# A nanobody against a Pseudoalteromonas antitoxin domain

The starting design was a 124-residue nanobody directed at an antitoxin Xre/MbcA/ParS toxin-binding domain-containing protein from Pseudoalteromonas. All structures and outcomes here were computed, and none has been tested by experiment.

Target sequence: MDKHTNNILQQDPRKAARIALKVFLNIMDAWGVNLEQRQVFLSSPDRNEFEQWQQGNVESMNRDVIIRISYIIGIYKGLGLIFNDRSMADEWVNKPNKEFNDQSALEFMLGGDIEQLKQVREFVDGPFNFS

Starting nanobody: QVQLQESGGGLVQAGGSLRLSCTVSGRIFRFSPMGWFRQAAGKGREFVAAMRLSDGSTYHTDSVKGRFTISKDSAKNTMYLQMNSLKPEDTAVYYCAHWDGDFFLGLEEFYENWGQGTQVTVSS

Predicted structure:
Amino acid sequence: MDKHTNNILQQDPRKAARIALKVFLNIMDAWGVNLEQRQVFLSSPDRNEFEQWQQGNVESMNRDVIIRISYIIGIYKGLGLIFNDRSMADEWVNKPNKEFNDQSALEFMLGGDIEQLKQVREFVDGPFNFS
Amino acid sequence: QVQLQESGGGLVQAGGSLRLSCTVSGRIFRFSPMGWFRQAAGKGREFVAAMRLSDGSTYHTDSVKGRFTISKDSAKNTMYLQMNSLKPEDTAVYYCAHWDGDFFLGLEEFYENWGQGTQVTVSS
């Protein structure tokens, strides 16, 4: 087997899921998101699966969960480009926002629909295309 | 709705060059990848190269490394695949693709939006 195979080019879906989940959990810590709320973000996996994921043990992850995690990571990264101070960037998700019906972005995203995650991602990214 | 359109394919002799274009319309996310895949007649679609738009990092499958270069022109909303030193085995329909995620640049199953493809034929 060709040992120089790049992780990204032939990335094991299980390894990729573990990396994405680890980044997600670090963001949850940074935003102060509790375990029950994290379960909502992850599309409400069953209790045993969720507990395994919290320990970093993941065998597979469906596409819906992966895209949800990707939206959240994208929001986190995008906020870091907007704010010079990471604590201000992390605080933003908890401030009421007229764009989200006077809810915070976090409260809005906790509605549980993948489209709500996408809308916050779009707002943070702004009118971006190829830039 | 993201729409992708490939162009620049054609017939070329071995050793020649072609430049493929992928024009993007609609919204794509800053950190999401774009990729090039290809499908030879009677075979599955395989990864060629990908680019993460945010930092410009690129990845190439081993068989094209050093010969193909992926790049972008943000003013034209276009991604390019410069193909040099072409070989008959590079003959395929080439597709550009996109998805909203991150981390999985070369994994076909994650790409959601696909162009219609452009034929590249390399004669010996």

Numbering runs sequentially along each chain and follows no antibody scheme. In the starting model, the binder's CDR1 lay across the target's helices, with Phe29 against target Tyr71 and the stretch from Lys118 to Asp125, and Phe31 against target Lys77, Gly78 and Leu81. Binder Ile28, Leu53 and nearby framework residues gathered around Phe130 in the target's C-terminal tail. CDR3 followed the target helix from Arg63 to Lys77 and reached toward the N-terminal region, where target Leu9 met binder Phe47 and Tyr59.

## 1. F103Y

F103Y in the binder's CDR3 left predicted binding about as it was. The phenylalanine had touched target Ala20 and Ile73, whereas the tyrosine lay against Ile19 and Ala20. Trading one hydrophobic neighbor for another apparently offered no advantage, and the starting design was retained.

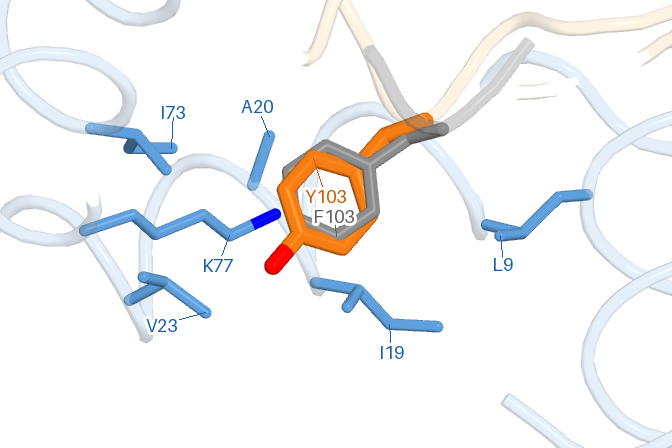
F103Y near target Ile19, Ala20 and Ile73, with the old side chain in gray, the new one in orange and target residues in blue. Each close-up shows one of several predicted models, with close polar atoms joined by dashes; the description keeps to bonds found in a majority of the models.

## 2. I28P

I28P, in CDR1, was a large predicted regression from the starting design. The isoleucine had rested against target Phe130, but the proline variant could not be placed reliably on the target. Proline restricts the backbone and removes its amide hydrogen, so it may have distorted the loop. Ile28 stayed.

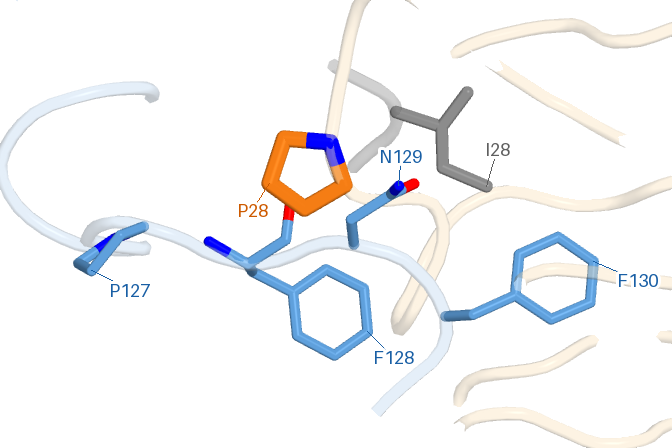
I28P, with the variant laid onto the earlier design's pose beside target Phe128, Asn129 and Phe130.

## 3. F110Y

F110Y, placed in CDR3, appeared favorable to binding in the model. The tyrosine preserved the backbone hydrogen bond to target Arg63 and the contact with Ile66, and it also settled against Arg63. Elsewhere, binder Ser54 picked up target Phe128. An aromatic ring with a polar tip plausibly suited a site shared by an isoleucine and an arginine. This became the best design so far.

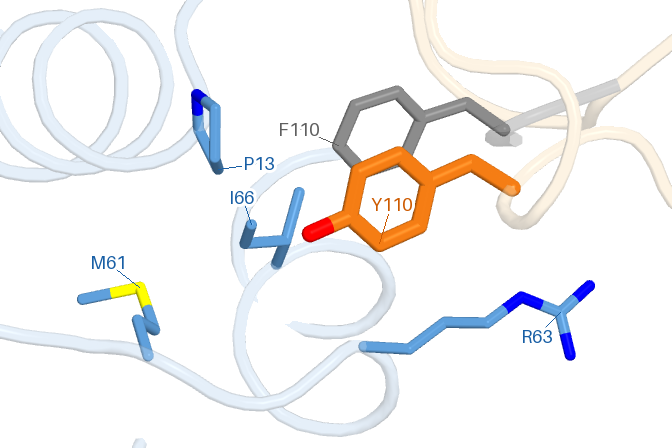
F110Y beside target Pro13, Met61, Arg63 and Ile66.

## 4. W99Q

Versus the best design so far, W99Q was predicted to bind worse. This CDR3 tryptophan had covered target Ile66 and Ile67, while glutamine found no lasting contact. Binder Phe47 also lost target Leu9, and binder Arg52 lost its hydrogen bond to target Asn7. A smaller, polar side chain was probably a poor match for the hydrophobic patch, and Trp99 was kept.

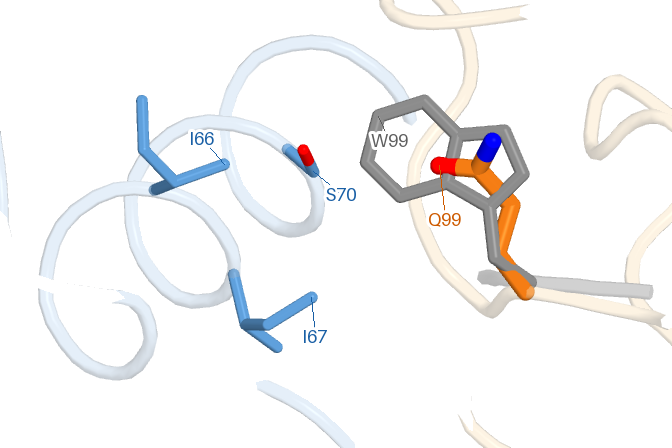
W99Q next to target Ile66, Ile67 and Ser70.

## 5. R30F

Relative to the best design so far, R30F in CDR1 weakened the modelled association. Phenylalanine maintained the contacts with target Leu81 and Phe128 and the backbone hydrogen bond to Asp125, but could not replace the salt bridge to that aspartate. Binder Arg52 also lost its hydrogen bonds to target Asn6 and Asn7. Either loss may have contributed, and the substitution was dropped.

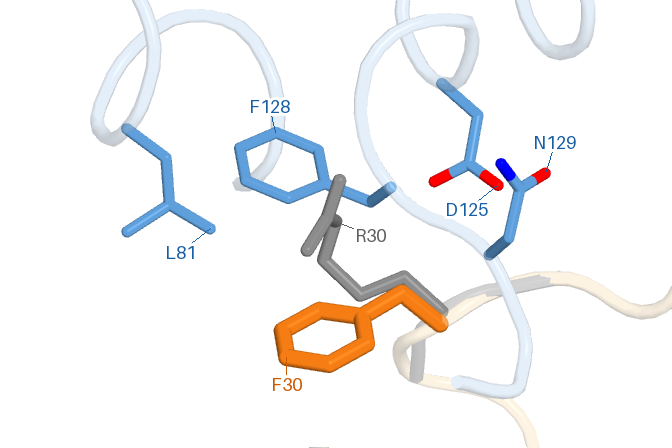
R30F among target Leu81, Asp125 and Phe128.

## 6. Y110A

For the Y110A variant, binding was expected to deteriorate. The CDR3 tyrosine had leaned on target Arg63 and Ile66, whereas alanine only grazed Arg63 and no longer made the backbone hydrogen bond. A methyl group seemed too small to cover this part of the helix, so Tyr110 remained.

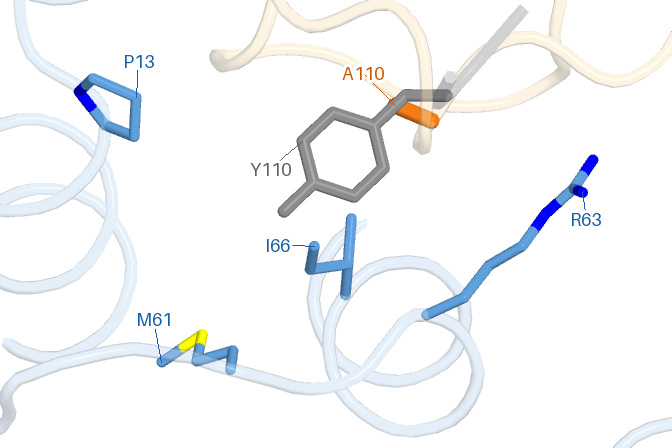
Y110A facing target Arg63 and Ile66.

## 7. D100P

D100P in CDR3 greatly strengthened predicted binding. Aspartate had touched and hydrogen-bonded to target Tyr71. Proline gave up that bond but fitted against Ile67, Ser70 and Tyr71, and its backbone accepted a hydrogen bond from target Arg121. Binder Ser32 also gained a hydrogen bond to Arg121, and the backbone of binder Glu109 gained one to target Arg63.

The ring may have braced the loop while sparing a carboxylate the cost of partial burial. The gain came despite the loss of binder Arg30's salt bridge with target Asp125 and binder Trp99's contact with target Ile67, so neither looked indispensable. F110Y+D100P became the best design so far.

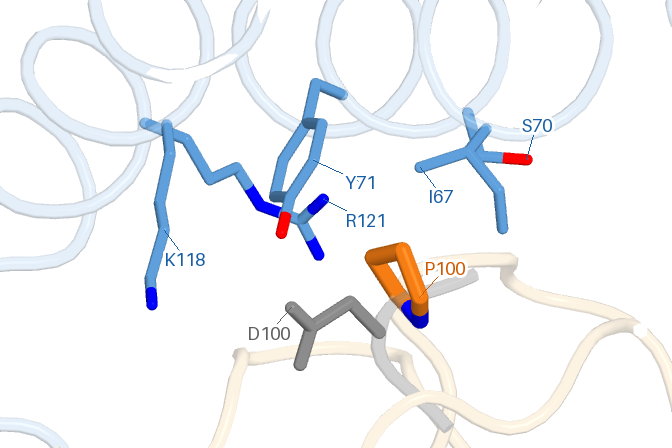
D100P with target Ile67, Ser70, Tyr71 and Arg121.

## 8. S32M

S32M, in CDR1, was a large computed regression from the best design so far. Serine had hydrogen-bonded to target Arg121, while methionine merely brushed that residue and Tyr71. Binder Pro100 also lost target Ser70. The site appeared to prefer a small hydroxyl-bearing residue to a long nonpolar one, and Ser32 was retained.

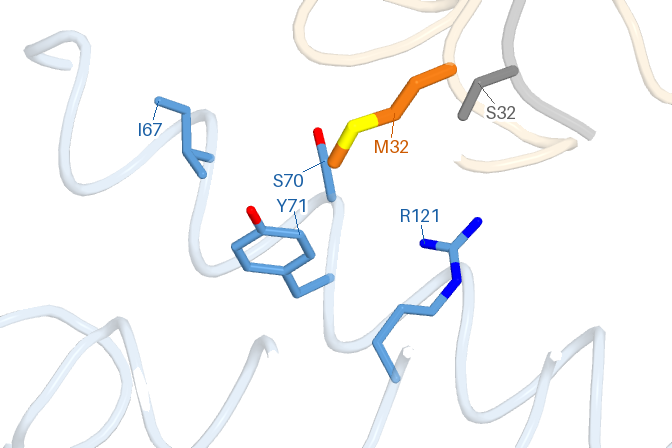
S32M near target Tyr71 and Arg121.

## 9. P100L

P100L, placed in the best design so far, looked strongly unfavorable to predicted binding. Leucine still met target Ser70 and Tyr71 and kept the backbone hydrogen bond to Arg121, but it missed Ile67. The bond between binder Ser32 and target Arg121 also disappeared. Since both aspartate and leucine fared much worse than proline, its shape and backbone constraint probably mattered more than hydrophobicity alone. Pro100 stayed.

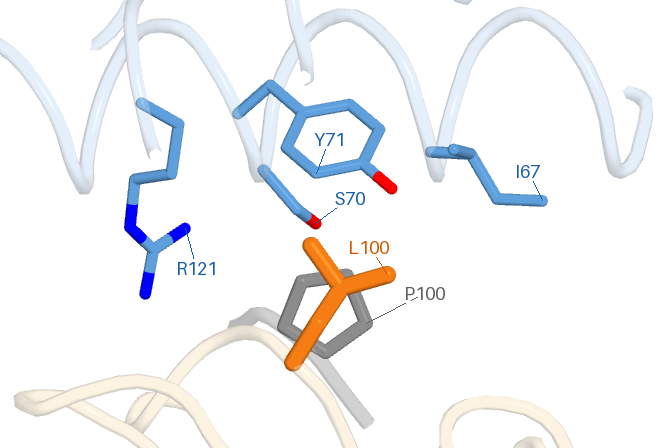
P100L beside target Ile67, Ser70, Tyr71 and Arg121.

## 10. S32H

Versus the best design so far, S32H was predicted to bind much worse. Histidine lost serine's hydrogen bond to target Arg121 and found no stable partner. The binder shifted, separating its Val24 from target Phe130 and bringing its Arg52 near the likewise positive target Lys77. With both methionine and histidine rejected, limited room at this position seemed a likely explanation.

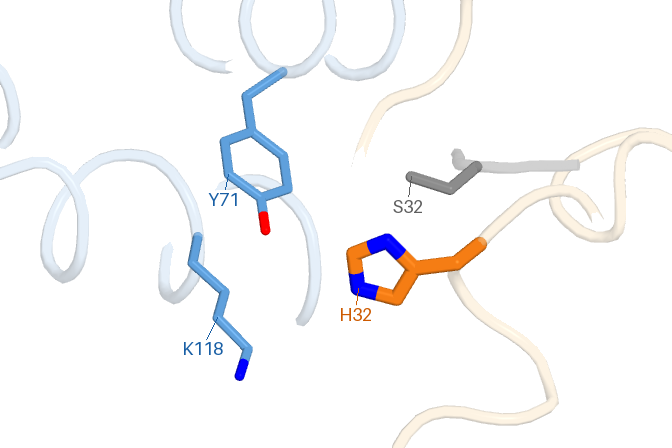
S32H near target Tyr71 and Lys118, with the old binder laid onto the new pose.

## 11. F103L

Relative to the best design so far, F103L sharply weakened the modelled association. By this stage, binder Phe103 had changed neighbors and lay among target Met1, Asn6, Gln10 and Ala16. Leucine instead met Ile19, Ala20 and Ile73, much like the site occupied at the start, and binder Glu112 lost its hydrogen bond to target Tyr71. The newer arrangement may have needed a broad aromatic ring, and Phe103 was kept.

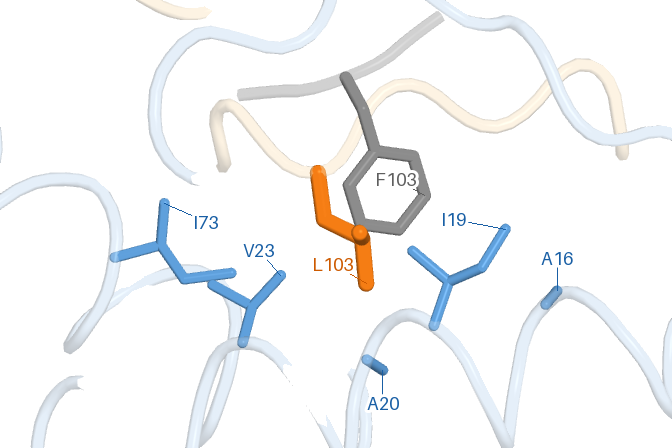
F103L near target Ala16, Ile19, Ala20 and Ile73, with the old binder laid onto the new pose.

## 12. L107G

For the L107G variant, computed binding deteriorated. This CDR3 leucine had nestled against target Gln11 and Pro13, while glycine only skimmed Gln10 and Gln11. Binder Leu105 also lost target Gln10. Removing the side chain probably cost nonpolar contact and loosened the loop, and the step was not carried forward.

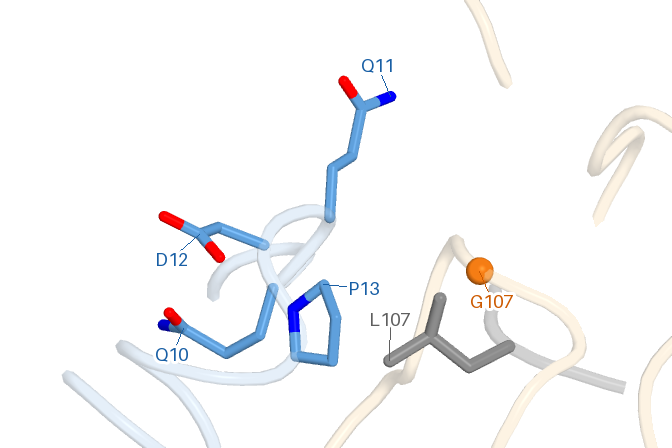
L107G alongside target Gln10, Gln11, Asp12 and Pro13.

## 13. Y110L

Y110L in the binder greatly weakened predicted binding. Leucine touched target Arg63 and Ile66 just as tyrosine had, so its immediate partners did not explain the result. Farther away, binder Pro100 lost target Ile67 and Ser70, and binder Phe47 lost target Leu9. The tyrosine, which was retained, may have helped to seat the rest of CDR3.

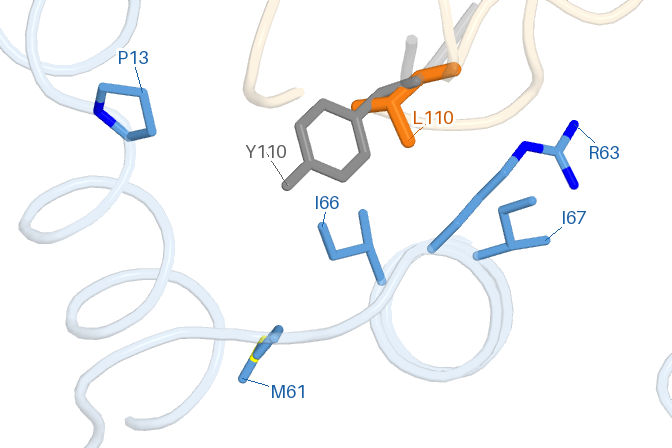
Y110L next to target Arg63, Ile66 and Ile67.

## 14. L107H

L107H was a large predicted setback from the best design so far. Histidine held on to target Pro13 but lost Gln11. Binder Arg52 no longer bonded to target Asn6 and Asn7, and binder Phe103 parted from target Gln10. A flat, polar ring may have unsettled the fit along the target's N-terminal region, and Leu107 remained.

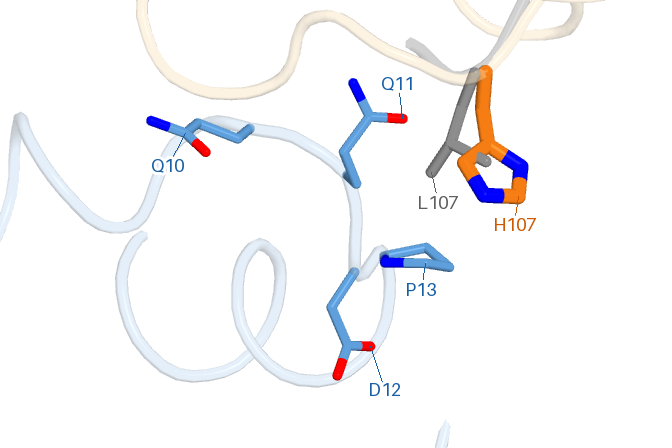
L107H facing target Gln11 and Pro13.

## 15. F31L

F31L, placed in CDR1, appeared strongly unfavorable to binding in the model. Leucine still reached target Lys77 and Leu81 but lost Gly78, and binder Phe103 lost target Gln10 and Ala16. A glycine leaves a shallow hollow on a helix, which a flat ring probably covered better than a branched chain. Phe31 was kept.

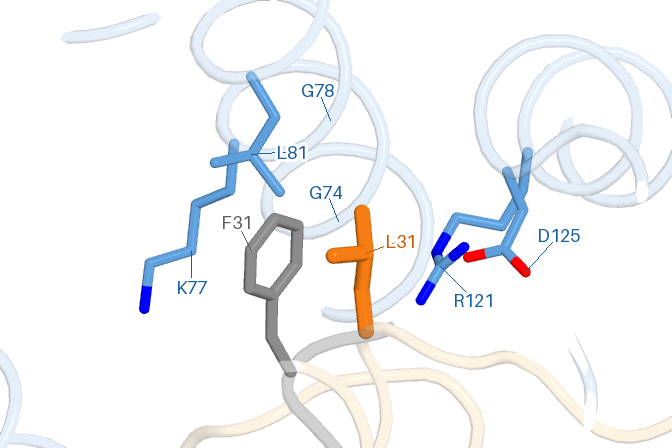
F31L beside target Lys77, Gly78 and Leu81.

## 16. G101S

Versus the best design so far, G101S in CDR3 was expected to bind much worse. Glycine had scarcely reached target Ser70. Serine made fuller contact with it, but the neighboring binder Pro100 lost both Ser70 and Ile67. Even this small side chain may have crowded the proline or disfavored a turn accessible to glycine, and the substitution was rejected.

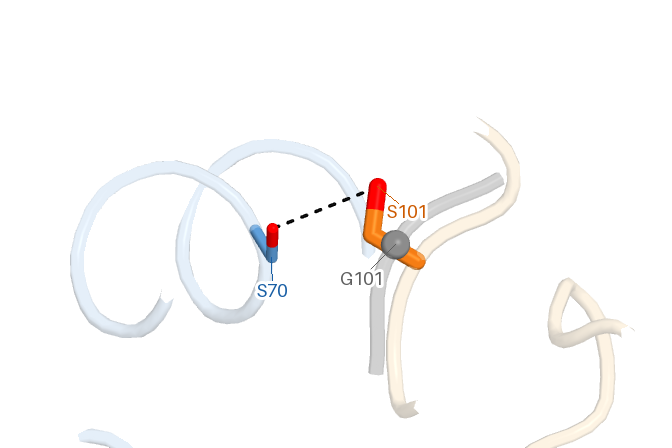
G101S next to target Ser70.

## The final design and what the target favors

The best design overall was F110Y+D100P. It was predicted to bind much better than the starting nanobody, and its interface was modelled with confidence.

Final nanobody: QVQLQESGGGLVQAGGSLRLSCTVSGRIFRFSPMGWFRQAAGKGREFVAAMRLSDGSTYHTDSVKGRFTISKDSAKNTMYLQMNSLKPEDTAVYYCAHWPGDFFLGLEEYYENWGQGTQVTVSS

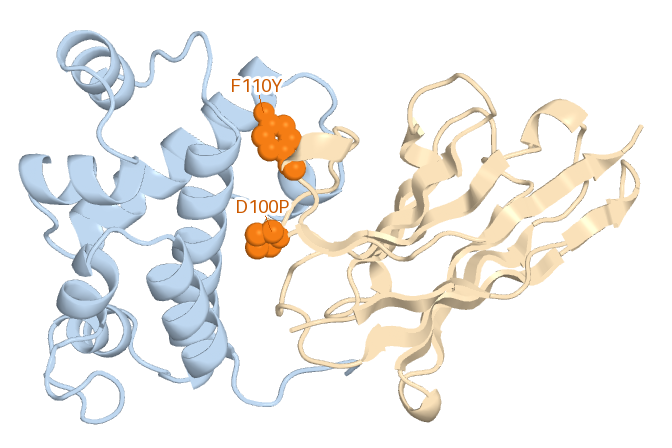
The whole final complex, with the target in pale blue, the binder in pale orange and the side chains changed by F110Y+D100P as orange spheres.

The predictions favored a CDR3 fitted closely to the target helix running from Arg63 to Tyr71. That meant proline at binder position 100, glycine at 101 and tyrosine at 110, with tryptophan preferred to glutamine at 99 when tested before the proline arrived. Toward the target's N-terminal region, they favored an aromatic ring at binder position 103 and leucine at 107.

In CDR1, the preferred residues were Ile28 against the target's tail, Arg30 near target Asp125, Phe31 over target Gly78, and a small Ser32 able to hydrogen-bond to target Arg121. The predictions argued against proline at binder position 28, added bulk at 32 or 101, glycine or histidine at 107, and leucine in place of the rings at 31, 103 and 110. They also cautioned against judging a side chain only by its own contacts, since keeping or gaining a local partner could coincide with losses elsewhere in the interface.